The target was a SpoVT-AbrB domain-containing protein from Thermoprotei.

Target sequence: MKAIVKVDGKGRITIPLYIRESIGLEPDSYVEVEVIEGGKELRLRPIAKSDEVLADLTVELHSINDLHKLIDEVVREGADIKLLKCRSLNEERYSCTITIGVIDVELVEILRSTLSKARLPISSINIISRRLRL

Starting binder sequence: EEEVVEEIEDDGYRVRIFRLPNGKILVLVFVKNPDGRPDIYLFVFRRLRRRLTREVILRIVREFLQ

Here is the predicted structure of the unmutated complex.
């Protein structure tokens, strides 16, 4: 499925309706934009509902059991897992970033506290989007 | 509580699949770096009409990670 679209003077494009419908891209939703293919292409992925707050939690893990524990705790607190990526730092350490969706930003702080008590300390939190009511 | 079993390596990938209590299926993919240390990716699947076979999962992973 392909389309040819024009980039306007402000650097914007319009994704055709038939493409938006085929991938489930809704109005007022968010997409991840990733540079790929050596900086020559963009990949777009729908990642959030308009009523969700997205957050990236970075956690250092020391085993695969820690990864399972992280997943279990996130799910138990009611967060929706959107994406997880781990990079090995050495043989026994991983830096993992888990992208979660929550309906209330306070759940991010609750989850940070819960994970710390479970010996899964968060090294960083980045709020990617917040719901705005205007 | 896990319901899914990890599977064998295939061409530098090792895959583990498990089911969350909410019915979603997680697919962990271990990709071996040249230095032997794996990077880990996770795919989240809602619920499929048919069982994900090993062959289907590996195909999805190869296409996604290329």
């Amino acid at each position: 499925m392909k389309a040819i679209v024009k980039v306007d003077g402000k650097g914007r494009i319009t994704i055709p309706l038939y493409i938006r419908e085929s991938i489930g891209l809704e109005p007022d939703s968010y997409v991840e934009v990733e540079v790929i293919e050596g900086g020559k292409e963009l990949r777009l992925r729908p990642i959030a509902k308009s009523d969700e707050v997205l957050a990236d939690l970075t956690v250092e893990l020391h085993s695969i059991n820690d990864l399972h524990k992280l997943i279990d705790e996130v799910v138990r607190e009611g967060a929706d897992i959107k994406l997880l990526k781990c990079r090995s730092l050495n043989e026994e350490r991983y830096s993992c970033t888990i992208t979660i969706g929550v309906i209330d930003v306070e759940l991010v702080e609750i989850l940070r506290s819960t994970l710390s008590k479970a010996r899964l300390p968060i090294s960083s939190i980045n709020i990617i989007s917040r719901r705005l009511r205007l | 509580e896990e319901e899914v079993v990890e599977e064998i390596e295939d061409d530098g990938y090792r895959v583990r699949i498990f089911r969350l209590p909410n019915g979603k299926i997680l697919v962990l993919v271990f990709v071996k770096n040249p230095d032997g240390r794996p990077d880990i990716y996770l795919f989240v699947f809602r619920r499929l009409r048919r069982r994900l076979t090993r062959e289907v999962i590996l195909r999805i992973v190869r296409e996604f990670l290329q």

Every structure and every change in binding described here was computed, not measured.

## Design 1: position 40

The edit I40->L, in the binder's fourth strand, was predicted to be damaging relative to the starting design. Neither binder could be placed on the target with confidence, so no contact explained why moving the branch of this hydrophobic side chain mattered. The starting design remained the reference, the best design so far and the basis for the next edit.

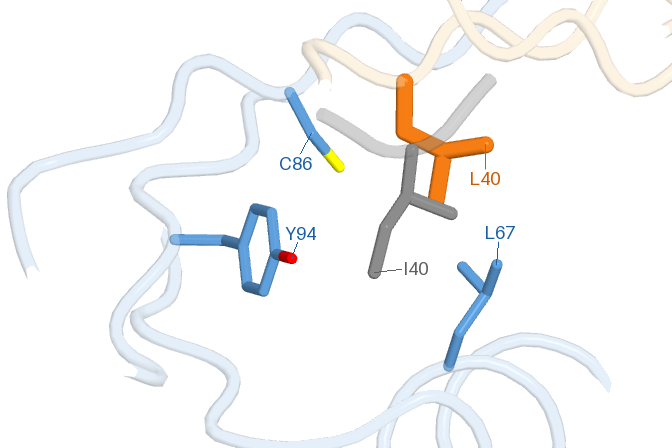
The binder edit I40->L is shown with target L67, C86 and Y94, with the old side chain in gray, the new one in orange and target residues in blue. Each close-up shows one of several predicted models, with close polar atoms joined by dashes; the text counts only contacts that most of the models share.

## Design 2: position 38

With P38->I, also in the fourth strand, computed binding went up. The binder now had a credible pose, in which the backbone of I38 hydrogen-bonded to the backbone of S88 in a target strand. Proline lacks an amide hydrogen and restricts the backbone, so its removal plausibly let the binder strand pair with the target's. This design became the reference.

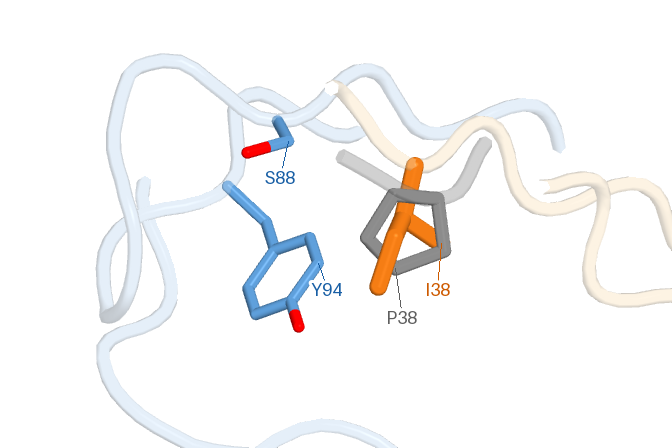
The binder edit P38->I is shown with target S88 and Y94.

## Design 3: positions 16, 18 and 42

The combination of R16->T, F18->Y and L42->I was computed to be unfavorable. In the reference, second-strand R16 hydrogen-bonded to H68 on a target helix, and F18 rested against the same histidine. Binder L42, in the fourth strand, met target L84 through both packing and a backbone hydrogen bond.

The edited binder had no reliable pose. Threonine may have been too short to reach H68, or isoleucine may have fitted L84 less well, but the effects could not be separated.

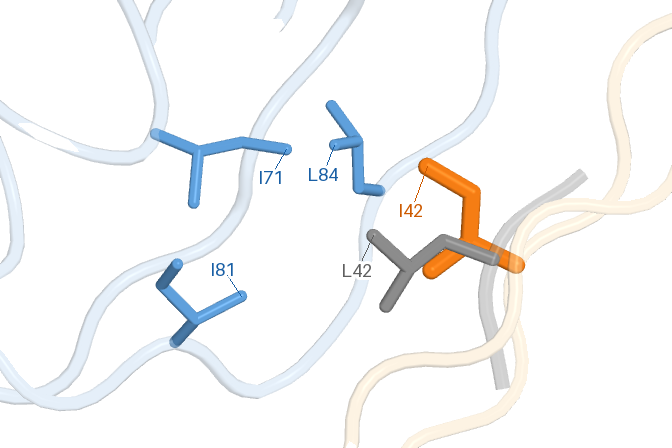
The binder edit L42->I is shown with target I71, I81 and L84.

## Design 4: position 44

Computed binding went down with V44->M. Binder V44 had lain against target I81 from the fourth strand, and after the edit the binder's placement was uncertain. Valine is compact and suits strands, so the longer, more flexible methionine may have disturbed the strand or its fit.

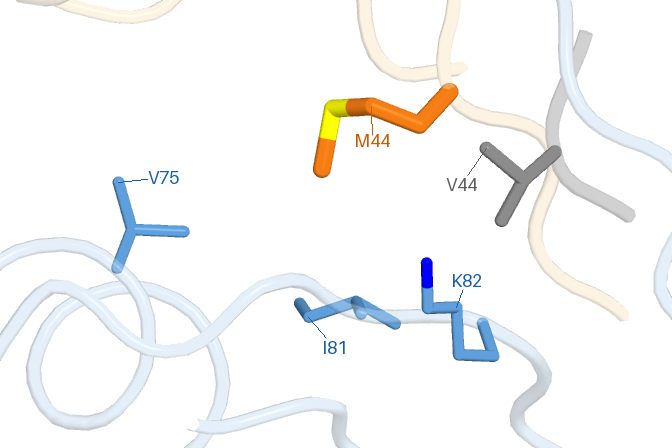
The binder edit V44->M is shown with target V75, I81 and K82.

## Design 5: position 56

The edit V56->E, in the binder's helix, was predicted to be tolerated. Neither residue made lasting contact with the target. Binder F45 gained a contact with target S22, but this brought no clear benefit, and design 2 stayed the reference.

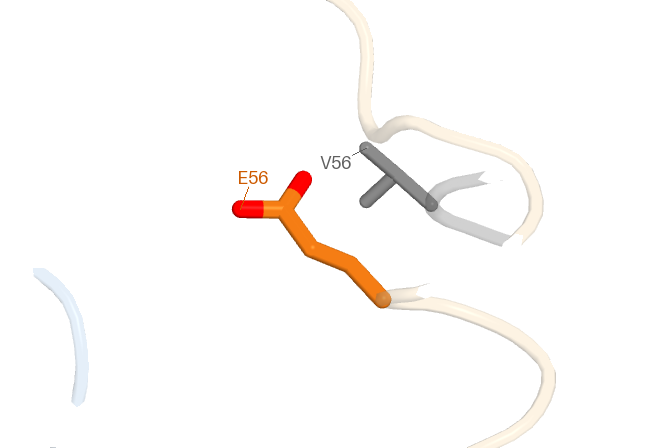
The binder edit V56->E is shown, with no target residue near enough to draw.

## Design 6: positions 39, 40 and 46

Together, D39->Y, I40->Q and R46->K were predicted to be severely damaging. Binder D39 had only grazed target C86, R87 and S88, while loop residue R46 had formed a salt bridge with target E26. Binder I40 had nestled against target L67, C86 and Y94 and paired its backbone with that of C86.

No dependable pose remained. Putting a polar glutamine into that largely hydrophobic site was a plausible cause, although the other edits could have contributed.

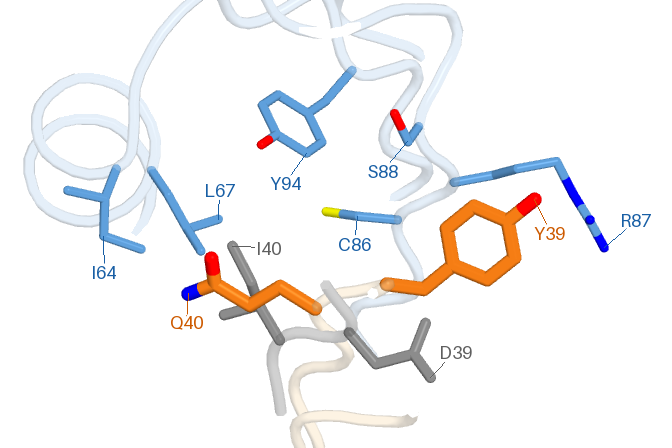
The binder edits I40->Q and D39->Y are shown with target I64, L67, C86, R87, S88 and Y94.

## Design 7: position 52

Computed binding held steady with L52->M. This binder loop position had no persistent target contact with either hydrophobic side chain, and the edit was not kept.

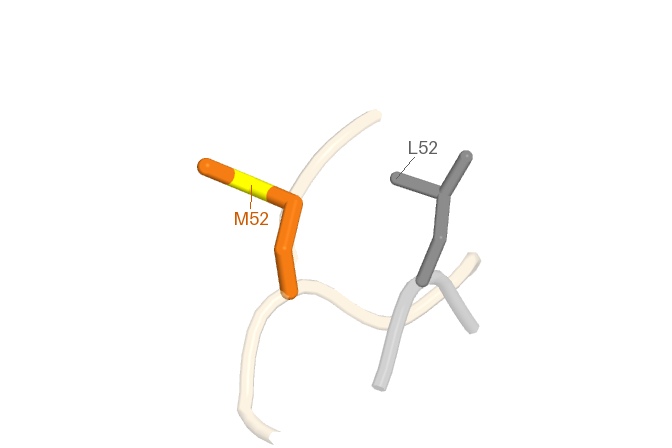
The binder edit L52->M is shown with the old binder overlaid on the new pose and no target residue within drawing range.

## Design 8: positions 1, 11 and 16

The edits E1->M, D11->E and R16->E were predicted to be advantageous. Binder E1 had held no stable contact, whereas M1 lay against I71 and D72 on the target helix. Binder position 11, in a loop, stayed out of contact, and E16 hydrogen-bonded to target H68 as R16 had, consistent with histidine's ability to donate or accept such bonds.

The pose shifted, bringing binder L28 against target I71 and binder R46 into a salt bridge with target E32. Methionine plausibly helped by covering I71 and removing a negative charge near D72, but no edit was tested alone. All three were carried into the new reference.

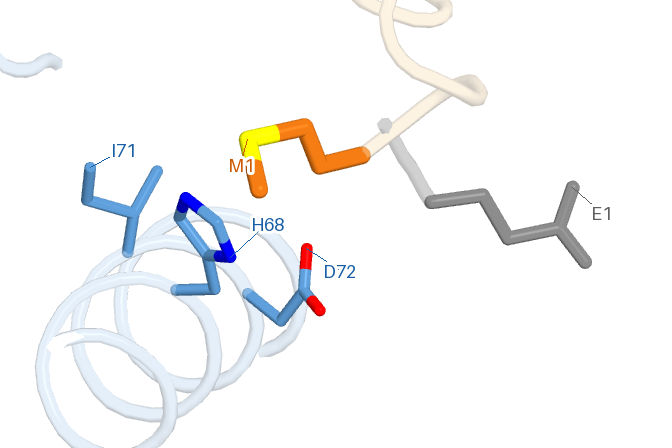
The binder edit E1->M is shown with target H68, I71 and D72, with the old binder overlaid on the new pose.

## Design 9: positions 21, 30 and 46

The set P21->R, F30->Y and R46->W was computed to be neutral. Binder loop position 21 lost a faint contact with target V75. In the third strand, F30 had touched target I64 and L67, while Y30 kept I64 and hydrogen-bonded to target H68.

Binder W46 leaned on target E26, giving up the salt bridge with target E32 but also removing a positive charge near target R45. Gains and losses may have cancelled, and the reference was unchanged.

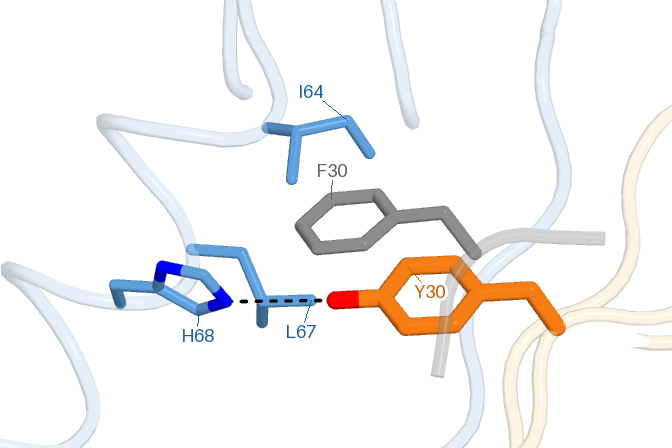
The binder edit F30->Y is shown with target I64, L67 and H68.

## Design 10: positions 20, 39 and 50

The edits L20->I, D39->E and R50->Y were predicted to be tolerated. In the second strand, I20 preserved the hydrophobic contact of L20 with target V75. The salt bridge from binder D39 to target R87 gave way to glancing contacts with C86 and R87, and loop position 50 lost a marginal contact with target E37. That salt bridge therefore appeared dispensable here. None of the edits was kept.

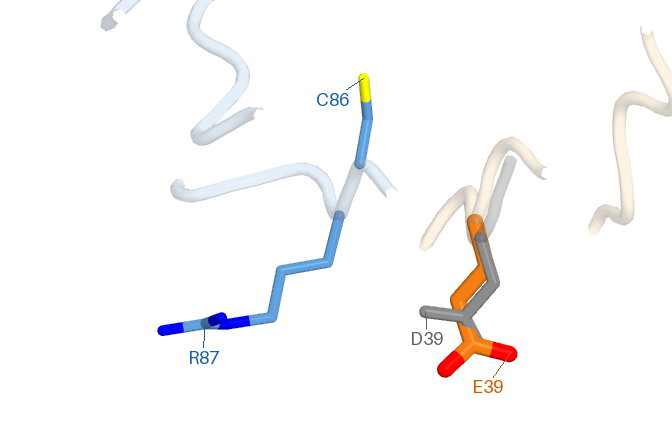
The binder edit D39->E is shown with target C86 and R87.

## Design 11: positions 16, 18 and 50

Computed binding went down sharply with E16->V, F18->N and R50->S. Binder V16 lost the hydrogen bond to target H68, N18 lost the packing against it, and S50 no longer brushed target E37. As the pose moved, binder L26 replaced L28 on target I71, binder D39 lay against target R87, and binder V44 met target I81.

Losing the hold on H68 was the likeliest cause, since design 10 had shed the E37 contact without evident cost. The roles of positions 16 and 18 could not be separated.

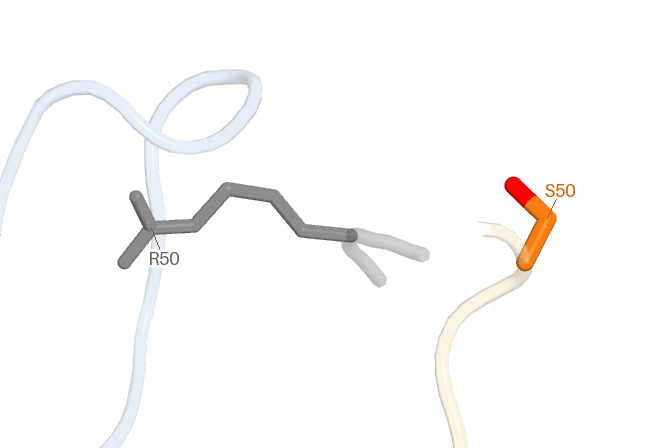
The binder edit R50->S is shown with the old binder overlaid on the new pose and no target residue close enough to draw.

## Design 12: positions 13, 46 and 63

Making Y13->F, R46->D and E63->P left computed binding about level. Binder positions 13, in the second strand, and 63, in the helix, had no lasting target contact before or after. Binder D46 lost both the attraction to target E32 and the like-charge approach to target R45, which may have offset each other. Design 8 remained the reference.

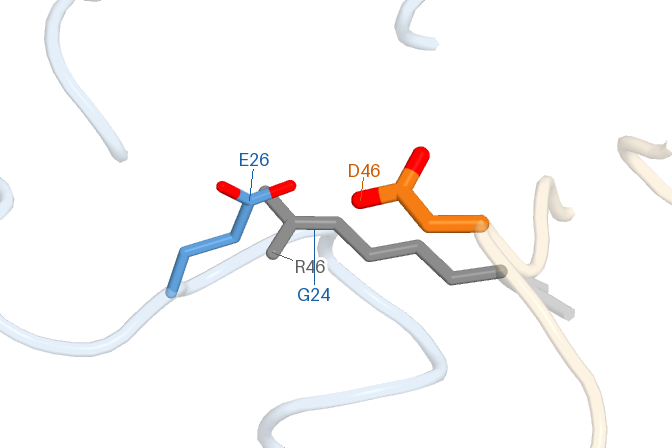
The binder edit R46->D is shown with target G24 and E26, with the old binder overlaid on the new pose.

## Design 13: positions 2, 5 and 43

The combination of E2->K, V5->I and F43->K was computed to be favorable. Binder E2 had made no regular contact, but K2 formed a salt bridge with target D72, hydrogen-bonded to the side chain and backbone of target H68, and lay along H68 and I71. Binder strand positions 5 and 43 stayed out of contact. Elsewhere, binder P21 replaced L20 on target V75, and binder R46 lost its salt bridge with target E32.

Lysine offers a nonpolar stem and a positive tip, a good match for neighboring I71 and D72. That made it the likeliest contributor, though it was not isolated. This design became the reference with all three edits.

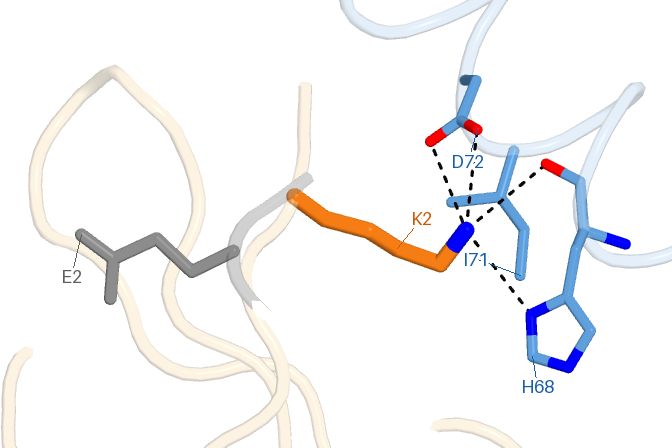
The binder edit E2->K is shown with target H68, I71 and D72, with the old binder overlaid on the new pose.

## Design 14: position 60

The edit I60->L was computed to be neutral. It exchanged similar side chains in the binder's helix, neither of which engaged the target, and it was not carried forward.

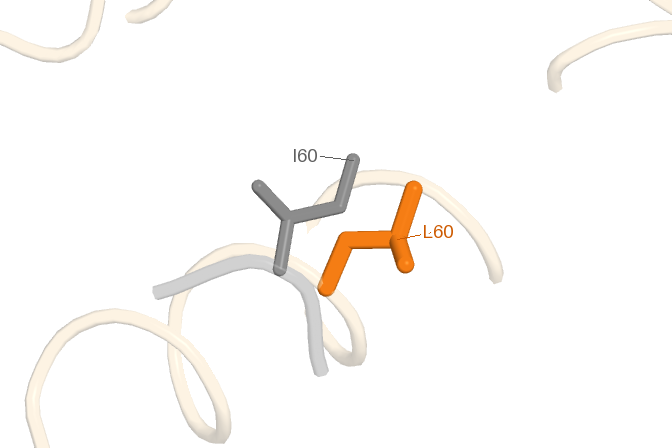
The binder edit I60->L is shown with the old binder overlaid on the new pose and no target residue near enough to appear.

## Design 15: position 37

The fourth-strand edit R37->H was predicted to be tolerated. Binder R37 had pressed against target R87 despite their shared positive charge, while the mostly neutral H37 touched target R87 and L89. A hydrogen bond from the backbone of binder I38 to target S88 was lost, perhaps offsetting the reduced repulsion. The reference kept R37.

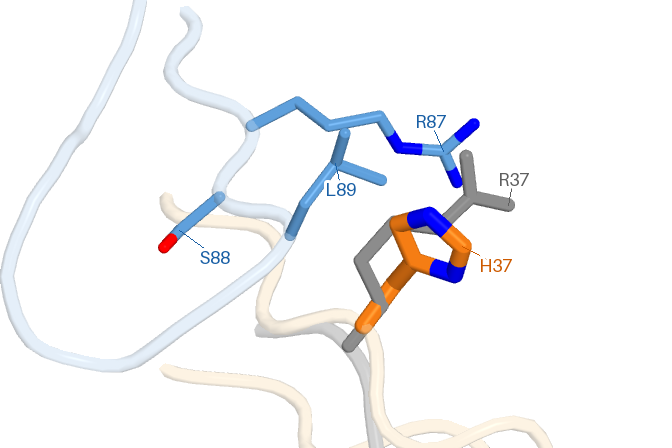
The binder edit R37->H is shown with target R87, S88 and L89.

## Design 16: positions 16, 24 and 39

The edits E16->R, K24->V and D39->Y were computed to be strongly unfavorable. Binder R16 still hydrogen-bonded to target H68, but third-strand V24 lost the salt bridge to target D80, and Y39 merely rested on target R87 where D39 had paired with its charge.

The pose shifted, separating binder K2 from target I71 and binder F30 from target L67. Binder L20 replaced P21 on target V75, and binder R46 gained a salt bridge to target D80 and a hydrogen bond to the backbone of target I81. Because design 10 had tolerated losing the R87 salt bridge, the loss of K24, the bulk of Y39 or the charge reversal at position 16 seemed likelier causes.

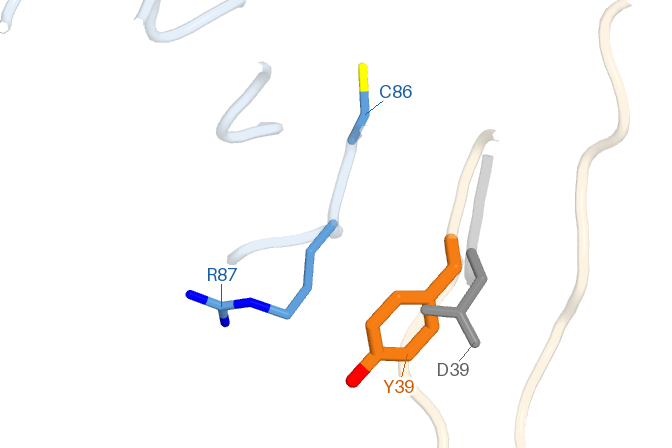
The binder edit D39->Y is shown with target C86 and R87, with the old binder overlaid on the new pose.

## Design 17: positions 1, 4 and 49

Computed binding hardly moved with M1->S, V4->L and R49->E. In the reference, binder M1 had lain against target D72 and R76, whereas S1 only skimmed D72. Binder positions 4 and 49 had no stable contact in either form. Methionine thus appeared nonessential at this stage, possibly because binder K2 now covered target I71 and D72. Design 13 stayed the reference.

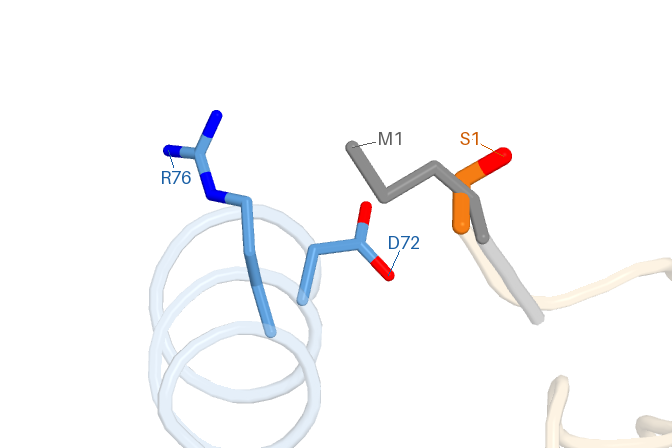
The binder edit M1->S is shown with target D72 and R76.

## Design 18: position 63

On its own, E63->P was predicted to be advantageous. Neither residue contacted the target from this site near the end of the binder's helix, although binder L20 regained its contact with target V75. The contacts did not explain how the edit helped, and it had brought no net gain among the edits of design 12. Its effect was probably indirect and dependent on context. The edit was kept.

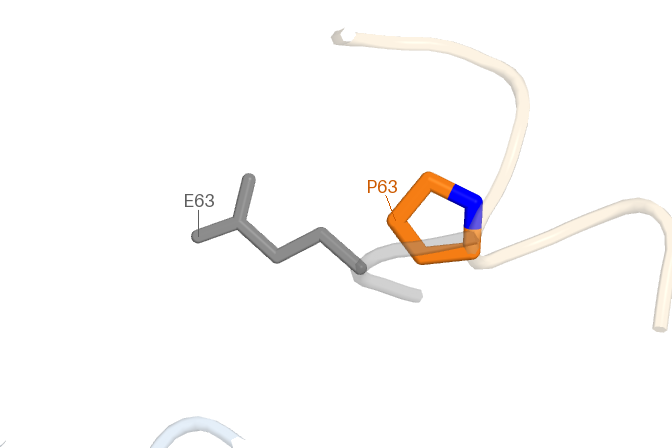
The binder edit E63->P is shown with the old binder overlaid on the new pose and no target residue close enough to include.

## The resulting binder

Design 18 was the best overall, with far better computed binding than the start and a confidently predicted interface. It carried E1->M, E2->K, V5->I, D11->E, R16->E, P38->I, F43->K and E63->P.

Final binder sequence: MKEVIEEIEDEGYRVEIFRLPNGKILVLVFVKNPDGRIDIYLKVFRRLRRRLTREVILRIVRPFLQ

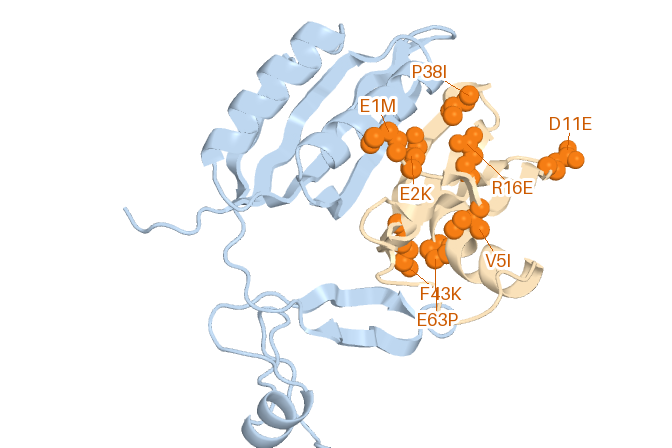
The whole final complex is shown with the target in pale blue, the binder in pale orange and side chains that differ from the start as orange spheres.

## What the predictions favored

The predictions favored a binder strand paired with the target's, with binder I38, I40 and L42 bonded backbone to backbone with target S88, C86 and L84. Isoleucine in place of proline at position 38 was enough to establish a confident pose. Hydrophobic side chains accompanied the pairing, with binder I40 against target L67, C86 and Y94, and binder L42 against target I81 and L84.

On the target helix, they favored a hydrogen-bonding side chain at binder position 16 and phenylalanine at 18 for H68, along with lysine at 2 for H68, I71 and D72. Nonpolar binder L20, P21, L28 and F30 covered target V75, I71, L67 and I64, while binder K24 supplied a positive charge for target D80. Binder positions 1, 21, 37, 46 and 50 accepted quite different side chains, and 20 and 30 accepted similar ones.

The predictions argued against proline at binder position 38 and methionine at 44, and against leucine at 40, though that was tried only without a reliable pose. From combined edits, and so less certainly, they also argued against a polar residue at 40, tyrosine at 39, removing the charge at 24, and giving up the contacts of positions 16 and 18 with target H68.